Tuning a minibinder against a HEPN domain-containing protein

The starting design is a 68-residue minibinder with three helices, the first two of which lie against the target, a HEPN domain-containing protein. Every structure and outcome here is a prediction, with no binding experiment behind it.

Starting design: MSRRRRDDDDDDDDDKEEFERQVDELAEDNIPGAAELTQEEKFERVWAILYGAHSRGALEDIRRERER

Target: MRPLRNFEEFIKEGIVKKQRADPSRAASLIEEAEKRKAFLKKIHDKIGVNNENANYFVEAAYDVFMELIRAKLFMSGFNISGLSAHEAEISYLRKLDFSESEVRFANDLRYFRNGIKYYGKGLDAEFANKALDFLDVTYPKLKKILKINPKKIE

This is the structural model for those sequences.
């Protein structure tokens, strides 16, 4: 498996551009992500995960996770656009001290989420539980990162 | 019109084109003879490879923790 490109490569390509930090937009995304996660937990507690609803849980877990990453990007003053924008967002995890296994899992979630969207693919409850576990393990780290004043990413 | 054009055109086109390129890249890296496959075949085989890796990895982690 070829490793993801580094965030700096996307800066050189013009996919990532430095902009004025937008902490107001970041705060809105954080609030939205917290509401989504609370609702996701409520649904999980009430009806559980099964093969019929697995896709919803995978998509929701990925979306909550990435919403916090985007909040950090806004807080740090990065704009990401263009053809590799989503790959660039995943590469930013390395700047946030995520391990290579966490970066790989997040990128594989991107693949699976897009497979659901574009190919009508179905996941099962086993994988949905892994996606939920990933969100639960990483969420406290992201909240801690987002409560610290942003520093420039070199 | 309830923002359908903006939601569908910009997000779907960029996201889909990026995804299809990822499918091509992963297939080339992991599947002998990938050039002979249709895009759907590339997608499905890459899906199976990634899914199998996560199933195996989860079992190995559980076994290691229980051996302690």

The binder's first helix sets acidic residues against target Lys117, Arg110 and Arg2, and places Phe19 among target Tyr111, Tyr118 and Tyr119. Its second helix lays Phe43, Val46, Trp47, Leu50, Tyr51 and His54 along a surface that includes target Tyr111, Phe112 and Phe127. Each round mutates the binder and compares it with the reference, the best design so far.

Round 1. What do Leu59Tyr and Arg63Lys do in the third helix?

Result: The design is more likely to bind, by the model, and becomes the reference. Leu59 has no lasting contact, whereas tyrosine rests against target Lys130 and Asp133 and hydrogen-bonds to the aspartate. Position 63 stays free with either side chain, so the tyrosine's ring and hydroxyl are the likelier cause, although the mutations are not separated.

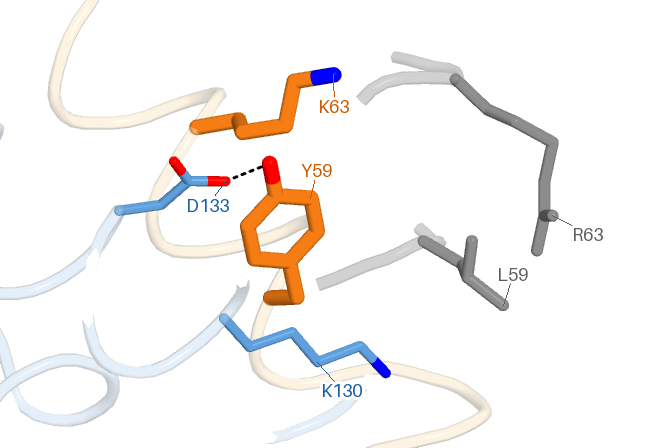
Leu59Tyr and Arg63Lys with target Lys130 and Asp133, the old binder laid onto the new pose, with old side chains gray, new ones orange and target residues blue. The close-ups each come from a single predicted structure, whose polar contacts are dashed; some don't hold up in repeat predictions, and the text doesn't count them.

Round 2. How does the design respond to Gln22Phe in the first helix and Tyr51Leu in the second?

Result: It scores below the reference and is set aside. Phenylalanine keeps the glutamine's contact with target Tyr111 and adds Met1. Leucine retains target Phe112 but loses Phe127 and the hydrogen bond to Asp124. The pose also shifts, costing binder Lys16 and Glu18 hydrogen bonds, and neither mutation can be blamed alone.

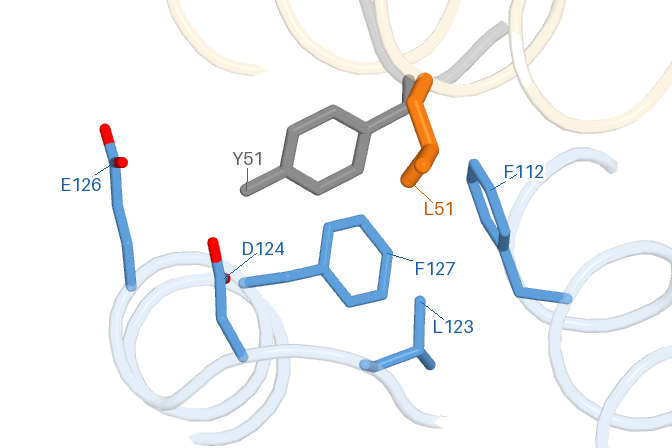
Tyr51Leu with target Phe112, Leu123, Asp124, Glu126 and Phe127.

Round 3. Does shortening a first-helix acid, Glu25Asp, matter?

Result: The score is about level, so the reference stays. Glu25 sits near the like charge of target Glu87, while aspartate, in a shifted pose, only grazes target Arg2. Relieving that apparent repulsion brings no net benefit.

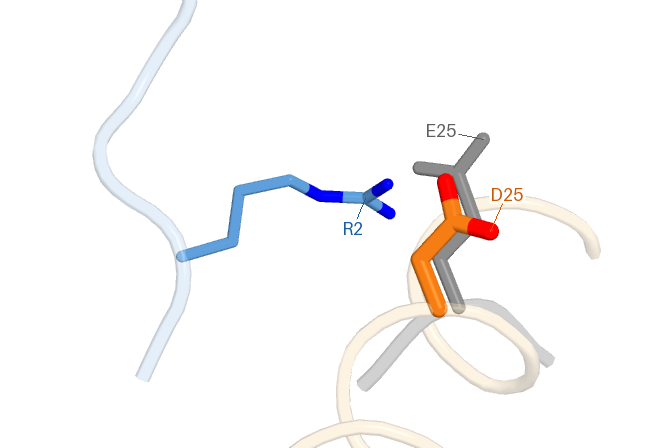
Glu25Asp with target Arg2.

Round 4. What follows from Glu20Asp, Phe43Arg and Ser55Gln, across the first two helices?

Result: The combination is inferior by the score and is dropped. Aspartate preserves the hydrogen bond to target Tyr119, and position 55 remains marginal. Arginine at 43 keeps only Tyr119 from the phenylalanine's target partners, losing Tyr111, Gly115 and Lys121. A flexible, charged chain probably covers this patch poorly.

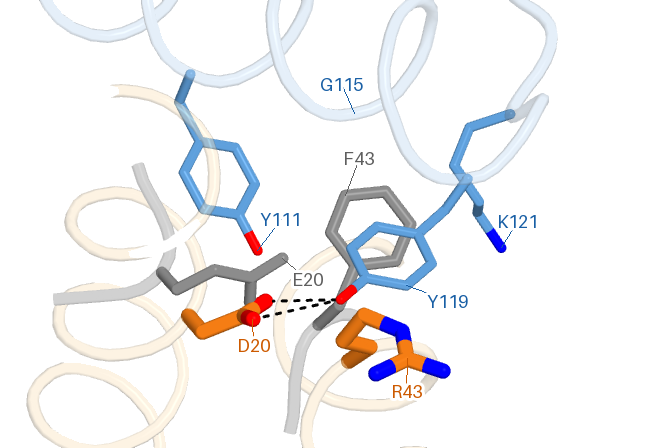
Phe43Arg and Glu20Asp with target Tyr111, Gly115, Tyr119 and Lys121.

Round 5. What happens with Phe19Gly in the first helix?

Result: Binding is less likely, by the model, and Phe19 stays. Its ring touches target Tyr111, Asn114, Gly115, Tyr118 and Tyr119, while glycine merely brushes Asn114. The lost packing is a plausible cause, and glycine also tends to destabilize helices.

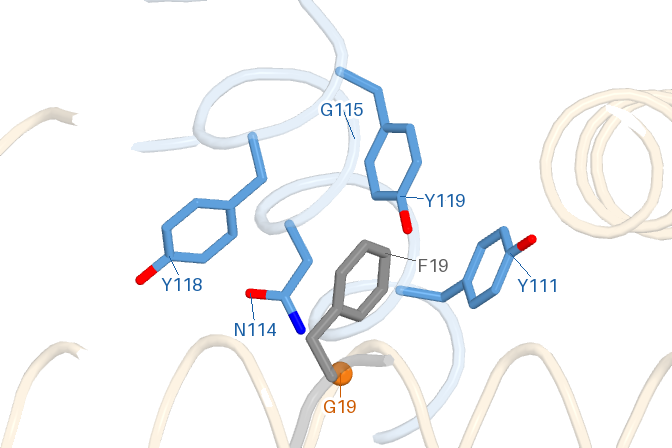
Phe19Gly with target Tyr111, Asn114, Gly115, Tyr118 and Tyr119.

Round 6. How does Ile62Val, one carbon smaller, fare in the third helix?

Result: It scores above the reference and replaces it. Isoleucine lies against target Phe105 and Phe134, whereas valine meets Ser101 and Glu102. Binder Tyr59 now reaches target Phe105, suggesting that the smaller neighbor lets the helix settle differently.

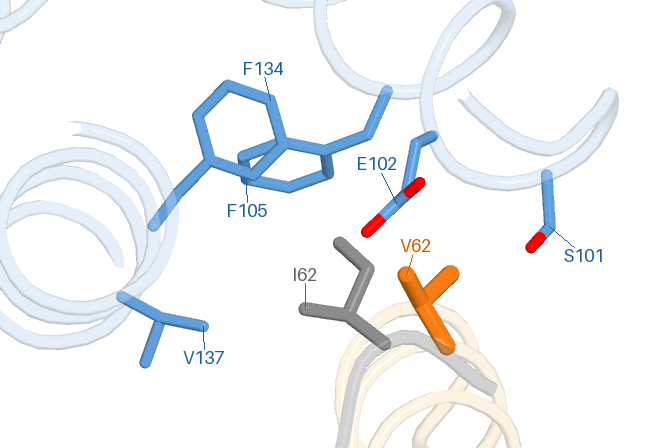
Ile62Val with target Ser101, Glu102, Phe105, Phe134 and Val137.

Round 7. What about Phe19Met and Arg21Ile in the first helix, with Glu44Phe in the second?

Result: The design scores far below the reference and is discarded. Methionine keeps target Asn114 and Tyr118 but gives up Tyr111, Gly115 and Tyr119. Phenylalanine at 44 touches target Tyr119 and Lys121 but cannot form the glutamate's salt bridge to that lysine. Isoleucine sits closer against target Leu83 than arginine does, apparently without offsetting these losses.

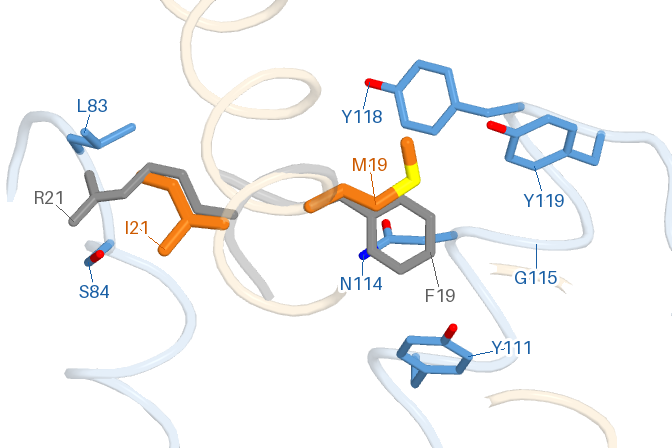
Phe19Met and Arg21Ile with target Leu83, Ser84, Tyr111, Asn114, Gly115, Tyr118 and Tyr119.

Round 8. What does Asn30Trp do late in the first helix?

Result: It is inferior by the score, so Asn30 remains. Both side chains contact target Met1, and the larger one finds no new partner. Binder Tyr59 loses contacts with target Phe105 and Phe134, a change the local contacts do not explain.

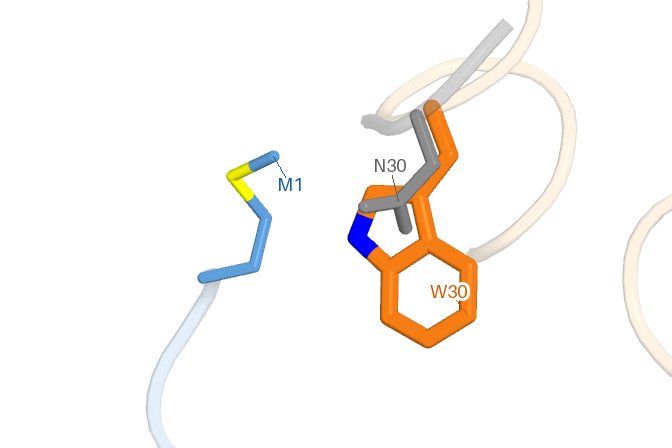
Asn30Trp with target Met1.

Round 9. How do Glu20Gln, Gln22Met and Tyr51Leu work together?

Result: The design is superior by the score and becomes the reference. Methionine adds target Arg110 to the existing Tyr111 contact. Leucine loses the hydrogen bonding to target Asp124 but keeps Phe112, Leu123 and Phe127, while Gln20 lets go of target Tyr119. Better nonpolar packing at 22 may outweigh the lost hydrogen bonds, though no mutation is isolated. Tyr51Leu also appears in round 2, so a group's outcome is no verdict on each member.

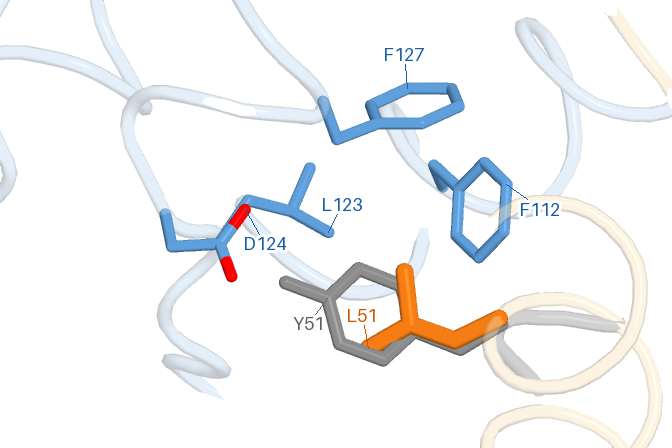
Tyr51Leu with target Phe112, Leu123, Asp124 and Phe127.

Round 10. What is the effect of Val46Arg in the second helix?

Result: The design is far less likely to bind, by the model, and valine stays. Arginine still touches target Tyr111 and adds Met1, but binder Glu18 and Asp29 lose packing with target Leu83 and Arg2, respectively. A long, charged chain probably fits badly in a nonpolar spot that valine fills compactly.

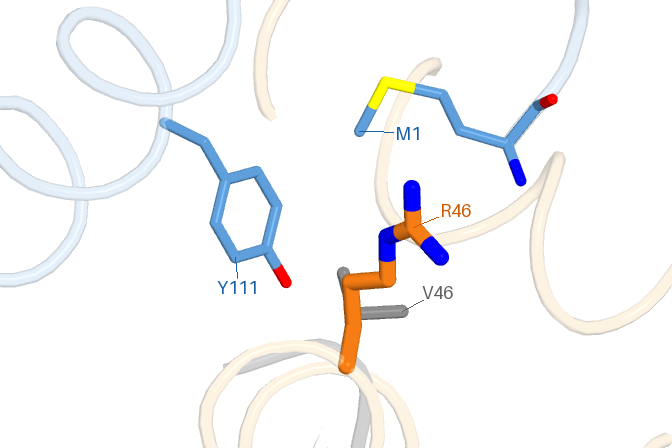
Val46Arg with target Met1 and Tyr111.

Round 11. What if two rings change at once, through Phe19Ile and Phe43Gln?

Result: The pair scores far below the reference and is not kept. Isoleucine meets target Arg110, Tyr111 and Asn114 but leaves Gly115, Tyr118 and Tyr119. Glutamine holds only target Tyr119, and the pose shifts. Neither covers target Gly115, which suggests that the rings help seat the binder there.

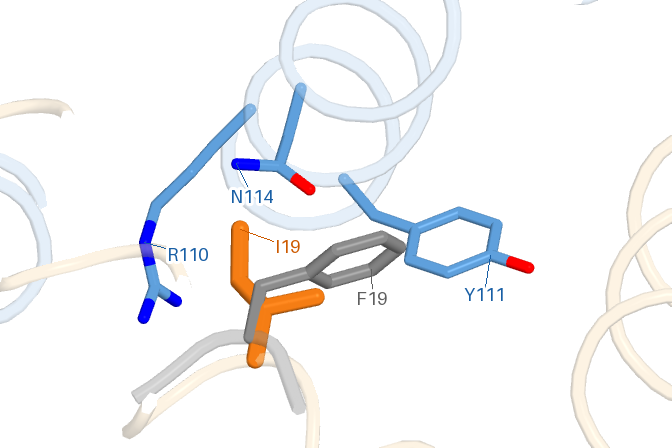
Phe19Ile with target Arg110, Tyr111 and Asn114, the old binder laid onto the new pose.

Round 12. How does Gln39Tyr fare in the second helix?

Result: Binding is about equally likely, by the model, and the reference stands. Glutamine skims target Tyr119, while tyrosine lies against it and forms a hydrogen bond. Binder Leu26 meanwhile loses target Met1, which may offset the gain.

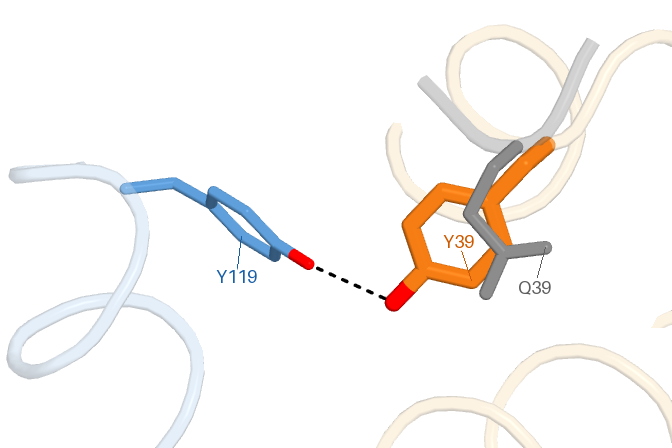
Gln39Tyr with target Tyr119.

Round 13. What comes of Glu17Asp and Glu25Gln in the first helix, plus Glu65Asp in the third?

Result: The score hardly moves, and none is adopted. The shorter acids loosen the contact with target Leu83 and lose the hydrogen bond to Ser101, respectively. Glutamine removes the like charge beside target Glu87. These effects may be small or may cancel.

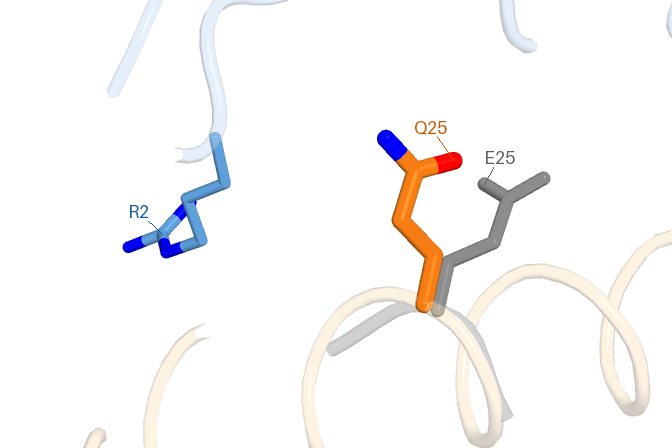
Glu25Gln with target Arg2.

Round 14. What does Phe43Leu do by itself?

Result: It scores below the reference, which keeps Phe43. Leucine preserves the backbone hydrogen bond to target Tyr111 and contact with Tyr119 and Lys121, but no longer packs against Tyr111 or Gly115. Being nonpolar seems insufficient here without the ring's breadth.

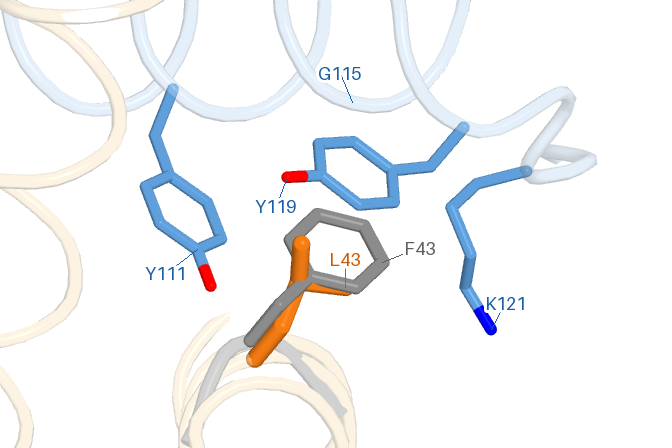
Phe43Leu with target Tyr111, Gly115, Tyr119 and Lys121.

Round 15. How does Met22Phe combine with second-helix Gln39Glu and Lys42Asp?

Result: The design is far inferior by the score and is dropped. In the reference, Met22 rests on target Arg110 and Tyr111, while Gln39 and Lys42 only graze target Tyr119 and Tyr111. The mutant cannot be placed reliably, so its contacts offer no explanation.

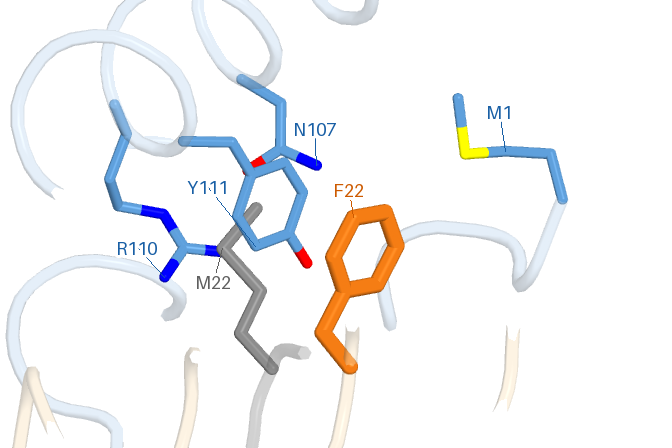
Met22Phe with target Met1, Asn107, Arg110 and Tyr111.

Round 16. What about Met22Gln with third-helix Arg66Ala?

Result: The model makes binding less likely, and the reference stays. Glutamine keeps target Tyr111 but loses Arg110. Alanine gives up a salt bridge to target Glu102 and contact with Val137, and binder Tyr59 loses its hold on target Asp133. Either mutation could be responsible.

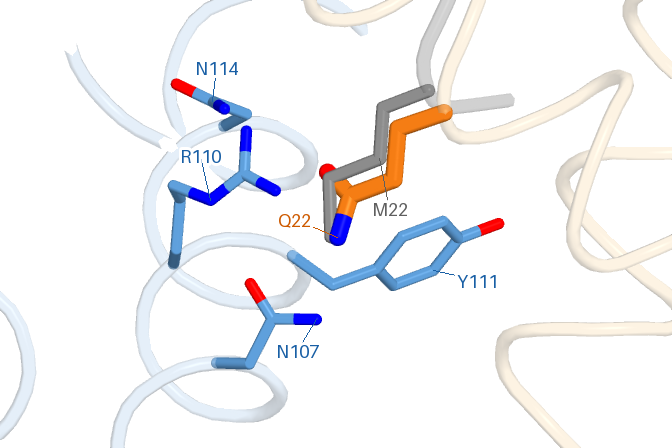
Met22Gln with target Asn107, Arg110, Tyr111 and Asn114.

Round 17. Where do Lys16Met and Met22Asn, both in the first helix, leave the design?

Result: It scores below the reference and is set aside. Position 16 keeps its contacts with target Tyr118, but the short, polar asparagine scarcely reaches target Arg110 and Tyr111. That makes position 22 the likelier cause.

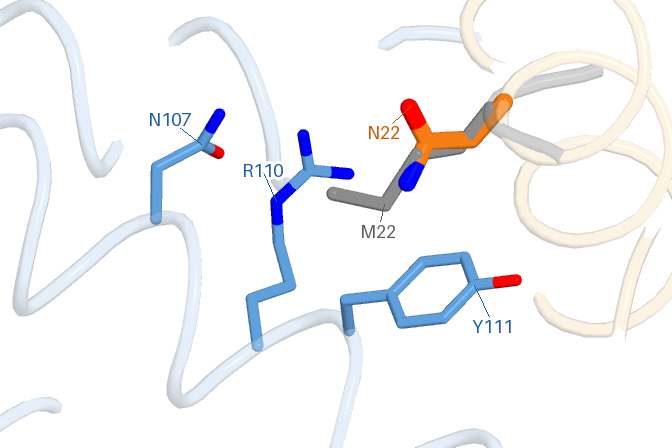
Met22Asn with target Asn107, Arg110 and Tyr111.

Round 18. What do Lys42Met and Trp47Leu do in the second helix?

Result: Binding is far less likely, by the model, and neither is kept. Trp47 spans target Tyr111, Phe112, Gly115, Lys121 and Leu123, whereas Lys42 hardly meets the target. Losing the broad indole is the probable cause, but the mutant yields no trustworthy pose to check.

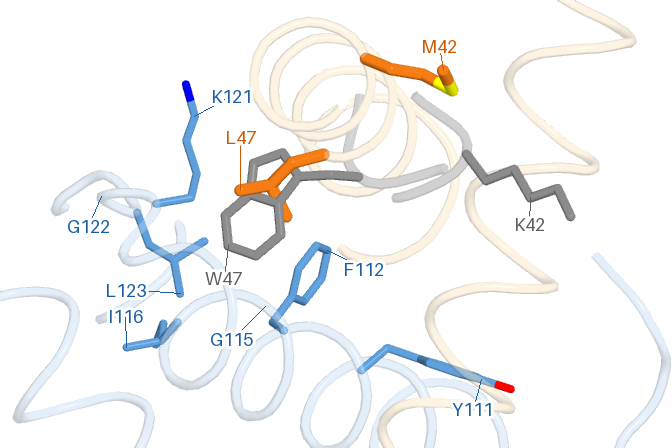
Trp47Leu and Lys42Met with target Tyr111, Phe112, Gly115, Ile116, Lys121, Gly122 and Leu123.

Round 19. Does removing a charge through Lys16Gln matter?

Result: The design scores about the same, and the reference is unchanged. Glutamine keeps both the packing and the backbone hydrogen bond with target Tyr118, so the charge appears dispensable.

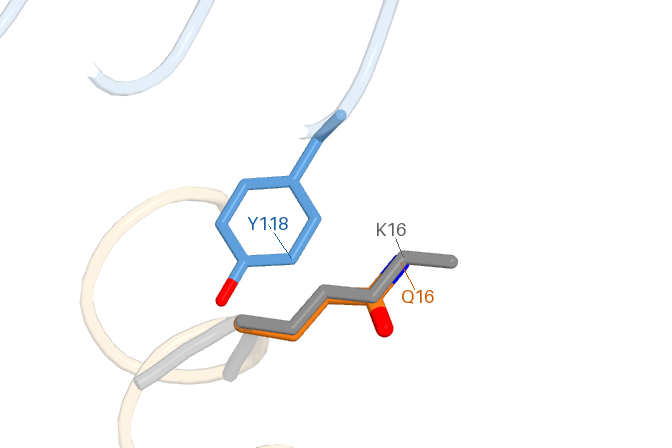
Lys16Gln with target Tyr118.

The best design is the reference from round 9, carrying Glu20Gln, Gln22Met, Tyr51Leu, Leu59Tyr, Ile62Val and Arg63Lys. It scores far above the start, and its interface is predicted with confidence.

Final design: MSRRRRDDDDDDDDDKEEFQRMVDELAEDNIPGAAELTQEEKFERVWAILLGAHSRGAYEDVKRERER

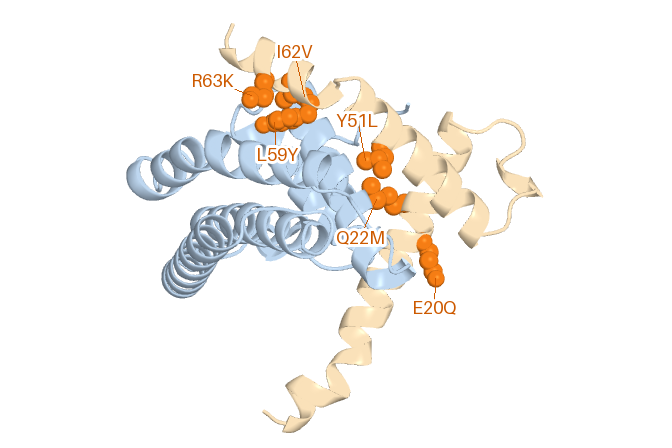
The whole final complex, with the target pale blue, the binder pale orange and side chains that differ from the start as orange spheres.

The predictions favor a binder that covers the target surface around Tyr111, Phe112 and Gly115 with broad aromatic side chains: Phe19, Phe43 and probably Trp47. Beside them, they favor compact valine at binder position 46 and flexible methionine at 22, and accept leucine at 51, though the last two are tested only in combinations. In the third helix, the favored design pairs Tyr59, reaching target Lys130 and Asp133, with the small Val62. It also holds salt bridges from binder Glu18, Glu44 and Arg66 to target Arg110, Lys121 and Glu102, respectively.

The predictions argue against replacing the central rings, placing arginine at binder position 46 or tryptophan at 30, and combinations that put phenylalanine or a polar amide at 22. The substitutions Lys16Gln, Glu25Asp and Gln39Tyr make little difference, so an added hydrogen bond or a relieved repulsion need not improve predicted binding.